# Review of minibinder variants against a Bacteroidota transketolase

The target was transketolase from Bacteroidota, possibly a single domain of it: MEQEAQIRLMEHLKNHHGKNSMLVLRPADAIETNFTWKLALENRTTPTALILSRQNIKTLPATGTTRAGAAAMAAKGAYTVAESDGSPDVILVASGSEVATLVEAASLLQADGIKTRIVSAPSEGLFRLQDKQYRHSVITPGIPVFCLTAGLPVTMLGFAGSGGKIWGLESFGFSAPYGVLDQKLGFTGENIAGEVKKFLGK

The starting binder was an 82-residue miniprotein: GSEEIIILFNPEIIPQLDYDDEDVEVLREALKEFKEDPEEYYRKQREVVEKHLGEVNPKLAEEVLRVLDERFREARKKLGLQ

Backbone model:
Amino acid sequence: MEQEAQIRLMEHLKNHHGKNSMLVLRPADAIETNFTWKLALENRTTPTALILSRQNIKTLPATGTTRAGAAAMAAKGAYTVAESDGSPDVILVASGSEVATLVEAASLLQADGIKTRIVSAPSEGLFRLQDKQYRHSVITPGIPVFCLTAGLPVTMLGFAGSGGKIWGLESFGFSAPYGVLDQKLGFTGENIAGEVKKFLGK
Amino acid sequence: GSEEIIILFNPEIIPQLDYDDEDVEVLREALKEFKEDPEEYYRKQREVVEKHLGEVNPKLAEEVLRVLDERFREARKKLGLQ
Repeated sequence: MEQEAQIRLMEHLKNHHGKNSMLVLRPADAIETNFTWKLALENRTTPTALILSRQNIKTLPATGTTRAGAAAMAAKGAYTVAESDGSPDVILVASGSEVATLVEAASLLQADGIKTRIVSAPSEGLFRLQDKQYRHSVITPGIPVFCLTAGLPVTMLGFAGSGGKIWGLESFGFSAPYGVLDQKLGFTGENIAGEVKKFLGK
Repeated sequence: GSEEIIILFNPEIIPQLDYDDEDVEVLREALKEFKEDPEEYYRKQREVVEKHLGEVNPKLAEEVLRVLDERFREARKKLGLQ
């Protein structure tokens, strides 16, 4: 995790030419993987880091468009995967395989009447380059943001901001000094739905 | 989960890269590996593509491998390796 966190932080560093020092891509499913490989091959000016999962990856859902239509927005660095009808009560953000965990959590939250927006963020560095109108269409001011990461919480600060919640392995470990919950309750839809409810005061 | 990290250098920019800065350790190590044995570095990249795309999207994997092979040949000419 330290190597991945270092790579993620390099998205924020500018090189001698004023560009992000690295293009970082952590795709969430097979369709997003296709688009991120295209981005990697098209990048001619900086190194590219691809963070790839070996796990069997389920195709993510889509709302209001095809999955391929939504996943093409990986080129913008972060985008809405799926969302409830109406204004969301919470925005759920992750990259890579953790996005599928958020899909599971969102299903449980929706059954409890909590409206969600699920955001996949394969490249925060690309997202930071987008104009304010686009960025706010994905991470809308005033709506609580819950970030899920298997890495260091600092890698999600750009999404959560000062008022959001970042839940991750370090955060979970620090919150469970006895160690039992960390070993039994990891990155599951059920556990994450419970943590989102706690964050929302429900 | 278990993840793999691959760092791709575009062959067209490799001679222009300057990573003497100590605060970019992960890039410095990757560039050192490439300079020491560029053929092995590319072989590993091709293996990662097959492993991660070969089962998921074999058609895309073939296209990615084709592009990487072409760029590796271009890099060898530019660096005077063949």

Nothing was tested at the bench, so all structures and binding effects here are computed predictions.

Variant 1. L27T changed a leucine in the binder's first helix that lay against the target's M10, M22 and P47. Predicted binding was essentially unchanged, and the starting design remained the reference, the best design so far. Threonine kept only P47, while binder N57 picked up target N34. The two methionine contacts therefore seemed dispensable at this stage.

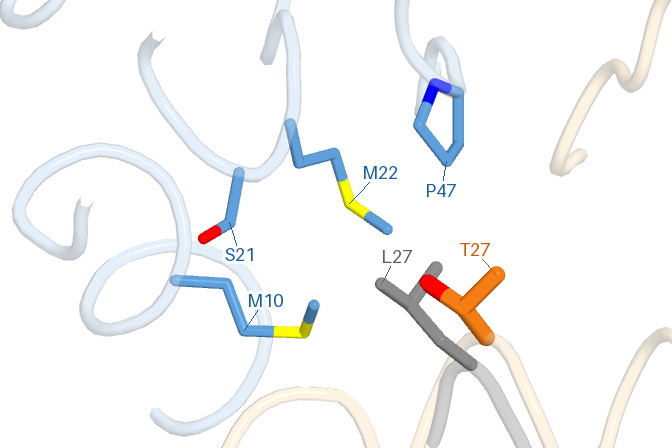
L27T beside target M10, S21, M22 and P47, with the old side chain in gray, the new one in orange and target residues in blue. Throughout, dashed lines are the polar contacts of just the one model drawn; some don't hold up in repeat predictions, and the text doesn't count them.

Variant 2. I6D altered the binder's strand, where isoleucine touched target L50 and shared a backbone hydrogen bond with it. The swap was predicted to stabilize the complex and became the reference. Aspartate kept the backbone bond but gave up the side-chain contact. Binder V48 gained target W37, and binder I5 lost target I51. A shorter side chain may have let the binder settle differently, though no contact revealed a role for the charge.

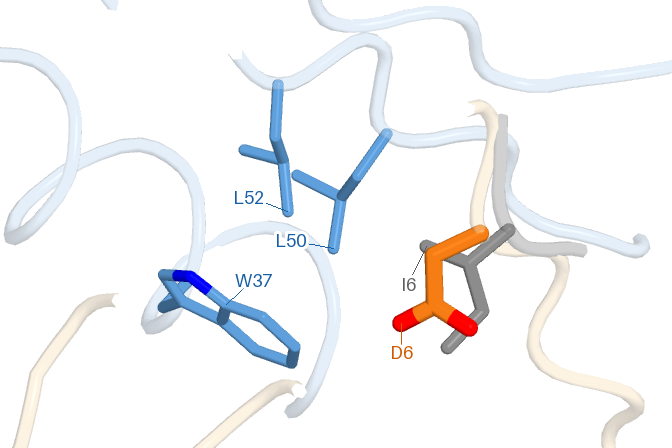
I6D with target W37, L50 and L52.

Variant 3. D69E lengthened an acidic residue in the binder's third helix that had no consistent contact with the target. Predicted binding was stronger, and the swap was carried forward. Glutamate stayed clear of the target too, so the contacts offered no explanation. It generally suits helices better than aspartate and may have steadied the binder's own fold.

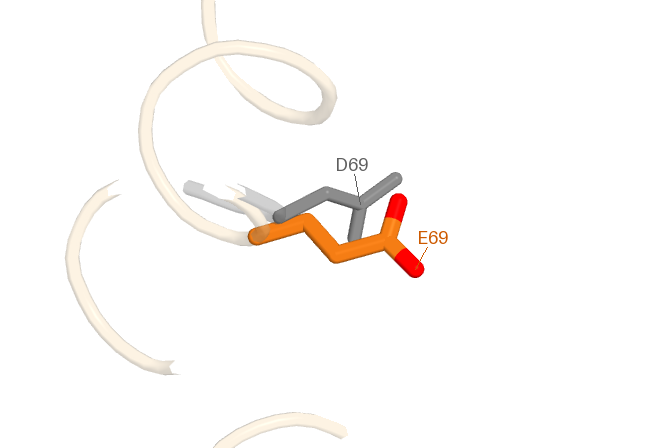
D69E, with no target residue near enough to draw.

Variant 4. K51R replaced a lysine in the binder's second helix that touched target R54, placing two positive charges together. This gave a predicted gain and joined the reference. Arginine remained near R54 without packing against it, while binder S2 gained a backbone hydrogen bond to R54 and binder E4 came to rest against it. The charge pairing persisted, so the benefit may have come from a better seating of the binder's N-terminus.

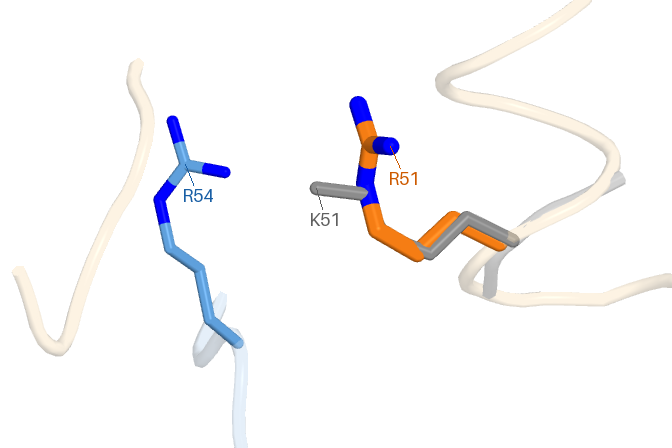
K51R next to target R54.

Variant 5. V24Y enlarged a binder loop residue whose only partner was target M10. The predicted gain was large, and this variant became the reference. Tyrosine touched target M10, L13 and S21 and formed a hydrogen bond to S21. Binder L8 also reached target W37, binder Q16 bonded to the backbone of target T45, and binder Y19 met target H16, although binder I7 left target A49. A large ring with a polar tip probably suited this partly greasy, partly polar patch, much of which valine could not reach.

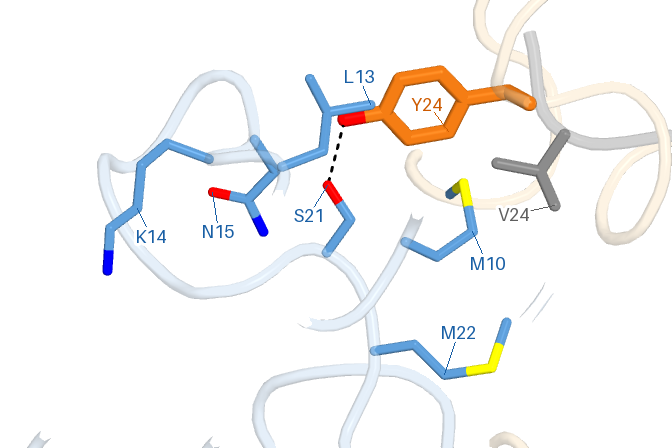
V24Y among target M10, L13, K14, N15, S21 and M22.

Variant 6. L60F put a ring in the binder's third helix, where leucine rested against target N34 and K38. Predicted binding was much weaker, and the reference stood. Phenylalanine added target W37, but binder Q16, Y19 and Y24 lost their respective contacts with target T45, H16 and L13. The extra bulk may have shifted the binder enough to loosen its loop.

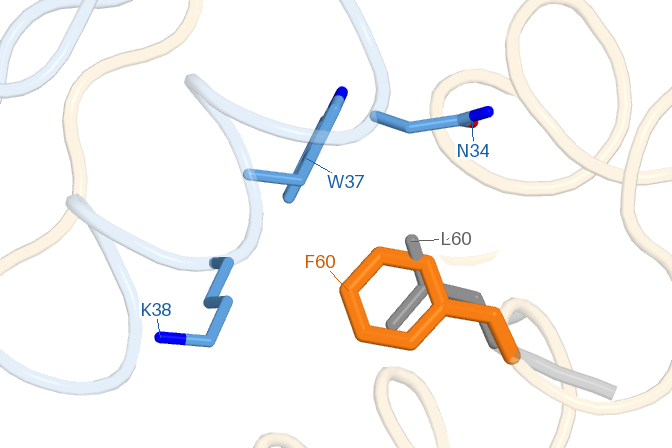
L60F with target N34, W37 and K38.

Variant 7. L27F returned to the binder leucine lying against target M10, M22 and P47. The swap was expected to hurt considerably and was dropped. Phenylalanine retained only P47, and binder Y24 left target M10 and L13, forming a new hydrogen bond to target N15. Threonine had shed the same methionines harmlessly, though before Y24 was present. The likelier problem was therefore a ring that displaced the tyrosine.

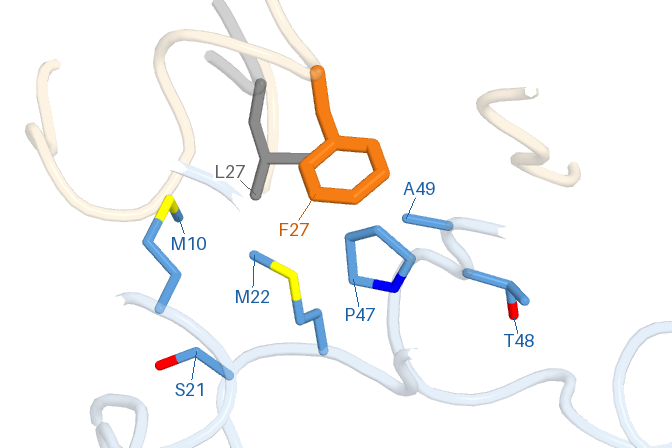
L27F amid target M10, S21, M22, P47, T48 and A49.

Variant 8. V48W replaced a small residue in the binder's second helix that touched target W37. A large predicted loss ruled it out. Tryptophan reached target L50 and L52 as well as W37, and binder E74 gained a salt bridge to target R44. However, binder N10 switched backbone partners and binder Y24 lost target L13. The indole may have acted as a wedge, adding local contact at the expense of the overall fit.

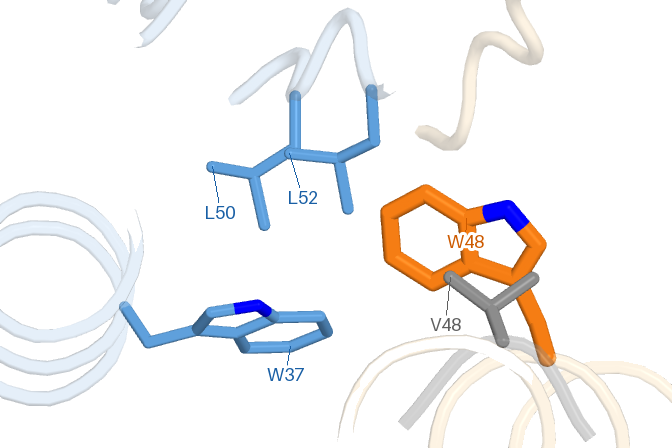
V48W against target W37, L50 and L52.

Variant 9. D6W revisited the binder's strand, where aspartate engaged target L50 only through the backbone. It was predicted to destabilize the complex severely and was not kept. The backbone bond survived, but tryptophan found no new partner. Binder L8 lost target W37, and binder N10 and Q16 lost their bonds to the backbone of target R44 and T45. With aspartate ahead of both isoleucine and tryptophan, this position seemed to prefer something small or polar.

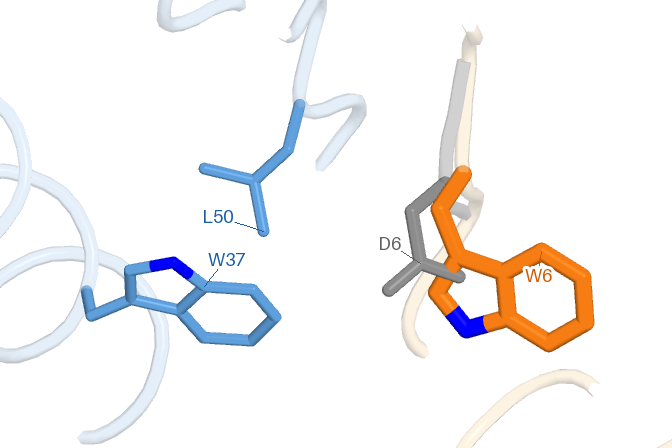
D6W near target W37 and L50.

Variant 10. I5V trimmed a binder strand residue that touched Q3, E4 and I7 in the target's first helix. Predicted binding was weaker, so isoleucine stayed. Valine held on to Q3 and I7 but no longer reached E4. Both side chains suit a strand, which pointed to the missing carbon and its packing as the cause.

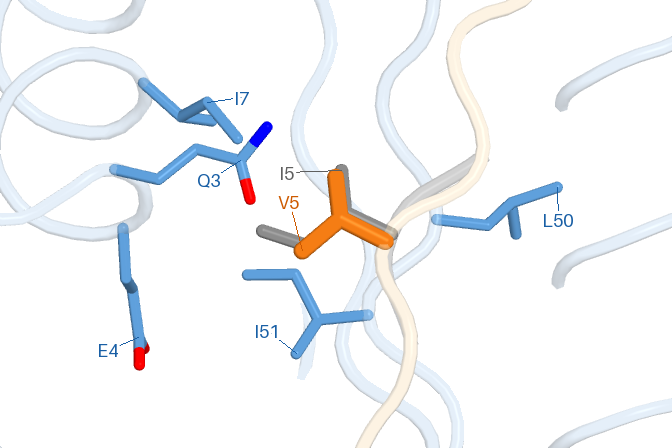
I5V with target Q3, E4, I7, L50 and I51.

Variant 11. H52N removed a ring from the binder's second helix, where histidine lay against target L52. The result was a large predicted loss, and the reference was unchanged. Asparagine still touched L52, but binder L8, Q16 and Y19 lost their contacts with target W37, T45 and H16. The flat ring probably covered the leucine better than a small amide, though the distant losses had no clear cause.

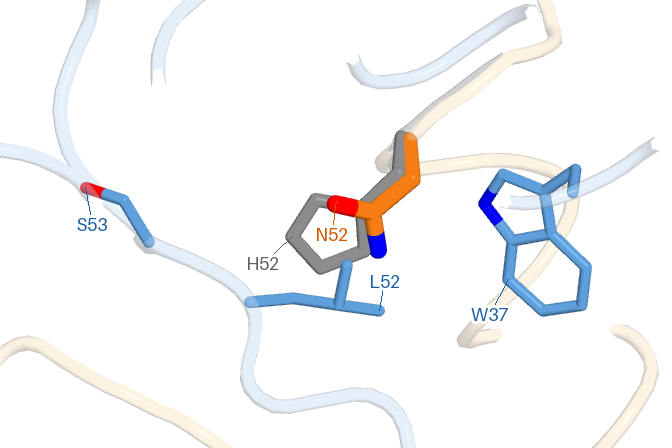
H52N beside target W37, L52 and S53.

Variant 12. R71Y changed an arginine in the binder's third helix that hydrogen-bonded to the backbone of target L41 and sat near the positive target R44. Predicted binding fell sharply, and arginine was retained. Tyrosine kept the L41 bond and removed the like-charge pairing, yet binder N10 moved its backbone partner from target R44 to N43, and binder Q16 lost target T45. A rigid ring may have fitted beside this target loop less well than a flexible chain.

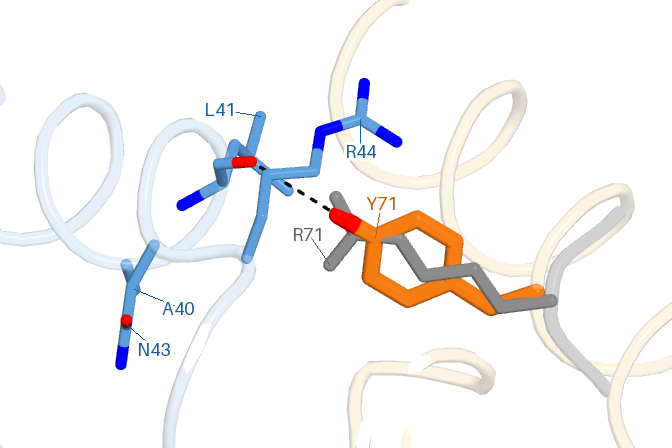
R71Y with target A40, L41, N43 and R44.

Variant 13. V26I added a carbon to a residue in the binder's first helix that touched target I7. This was expected to hurt badly and was set aside. Isoleucine contacted target Q3 as well as I7, while binder Q16 lost its bond to target T45. The position may have had little spare room, but these small changes did not explain the size of the loss.

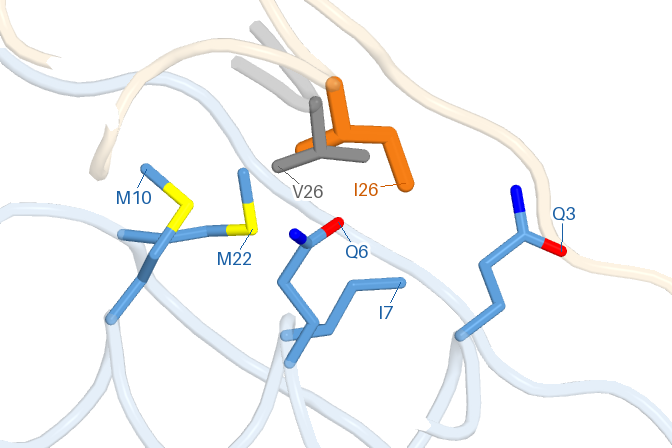
V26I among target Q3, Q6, I7, M10 and M22.

Variant 14. Y24H tested a smaller ring where the binder's tyrosine touched target M10, L13 and S21 and hydrogen-bonded to S21. The swap was predicted to destabilize the complex, so tyrosine stayed. Histidine preserved the M10 contact and the S21 bond but lost the packing against L13 and S21. Binder Q16 also traded target T45 for H17. Together with valine's result, this suggested that tyrosine's reach and surface mattered beyond its hydrogen bond.

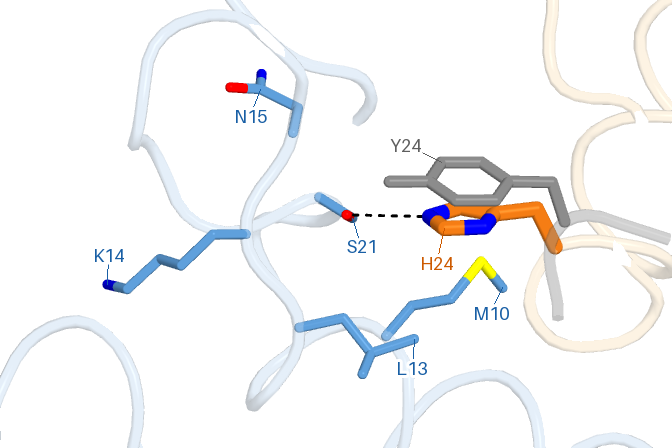
Y24H with target M10, L13, K14, N15 and S21.

Variant 15. E12A removed the binder loop glutamate that formed a salt bridge with target R44. Weaker predicted binding left the reference in place. Alanine only grazed target R44 and T45, and binder I13 and Q16 both lost contact with T45. The charge pair probably helped hold the two loops together.

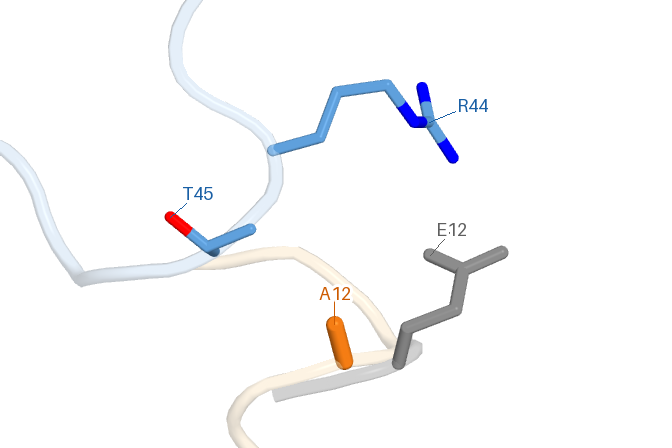
E12A next to target R44 and T45.

Variant 16. V64I enlarged a residue in the binder's third helix that sat against target W37 and L41. It brought a predicted loss and was not adopted. Isoleucine had the same two partners, while binder L8 lost W37. Valine probably filled this space already, leaving the added carbon to crowd the packing around the tryptophan.

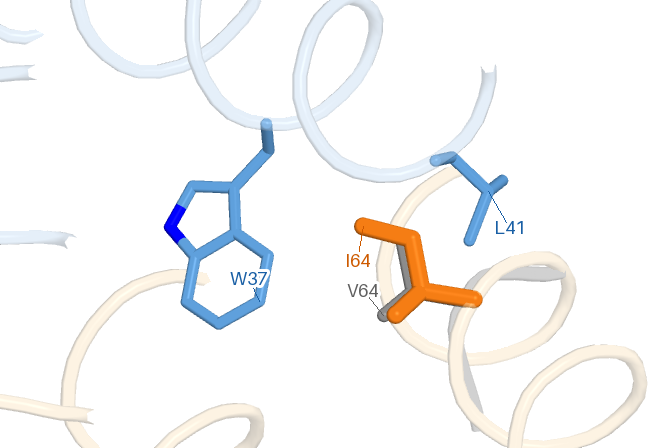
V64I against target W37 and L41.

Variant 17. Q16A shortened a binder loop glutamine that hydrogen-bonded to target N15 and the backbone of target T45. The swap was expected to hurt, and glutamine was kept. Alanine made no lasting target contact, and binder L8 and Y24 lost target W37 and L13. The amide had bridged two target loops and probably helped position the surrounding binder residues.

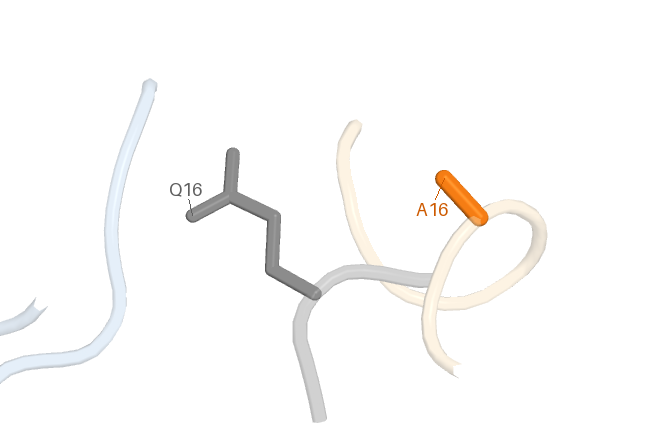
Q16A, with the old binder laid onto the new pose and no target residue near enough to draw.

The best design was variant 5, carrying I6D + V24Y + K51R + D69E. Its predicted binding was much stronger than that of the starting design, and its interface was modelled with confidence.

Its sequence was: GSEEIDILFNPEIIPQLDYDDEDYEVLREALKEFKEDPEEYYRKQREVVERHLGEVNPKLAEEVLRVLEERFREARKKLGLQ

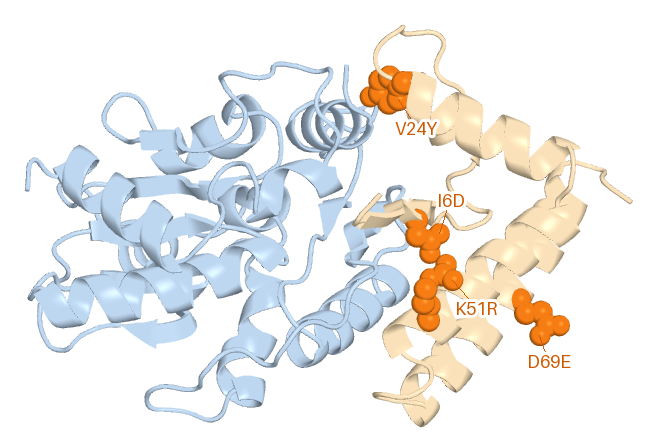
The whole final complex, with the target in pale blue, the binder in pale orange and the side chains that differ from the start as orange spheres.

The predictions favored a binder built around strand pairing, with backbone bonds from binder S2, E4, D6 and L8 to target R54, L52, L50 and T48. Along that strand they preferred isoleucine at binder position 5 and a small polar residue at 6. The largest predicted gain came from tyrosine at 24, covering target M10 and L13 and bonding to S21. In the same binder loop, the models favored an acid at 12 for target R44 and a hydrogen-bonding amide at 16 for target N15 and T45.

On the binder's helices, the models favored modest aliphatic side chains: V26 against target I7, L27 against target P47, V48 and V64 around target W37, and L60 by target N34 and K38. They also preferred histidine at binder position 52, glutamate at 69, and arginine at 51 and 71 despite the nearby positive charges. The main thing to avoid was added bulk where the fit already seemed close. Larger residues at 6, 26, 27, 48, 60 and 64 all weakened predicted binding, even when they touched more of the target.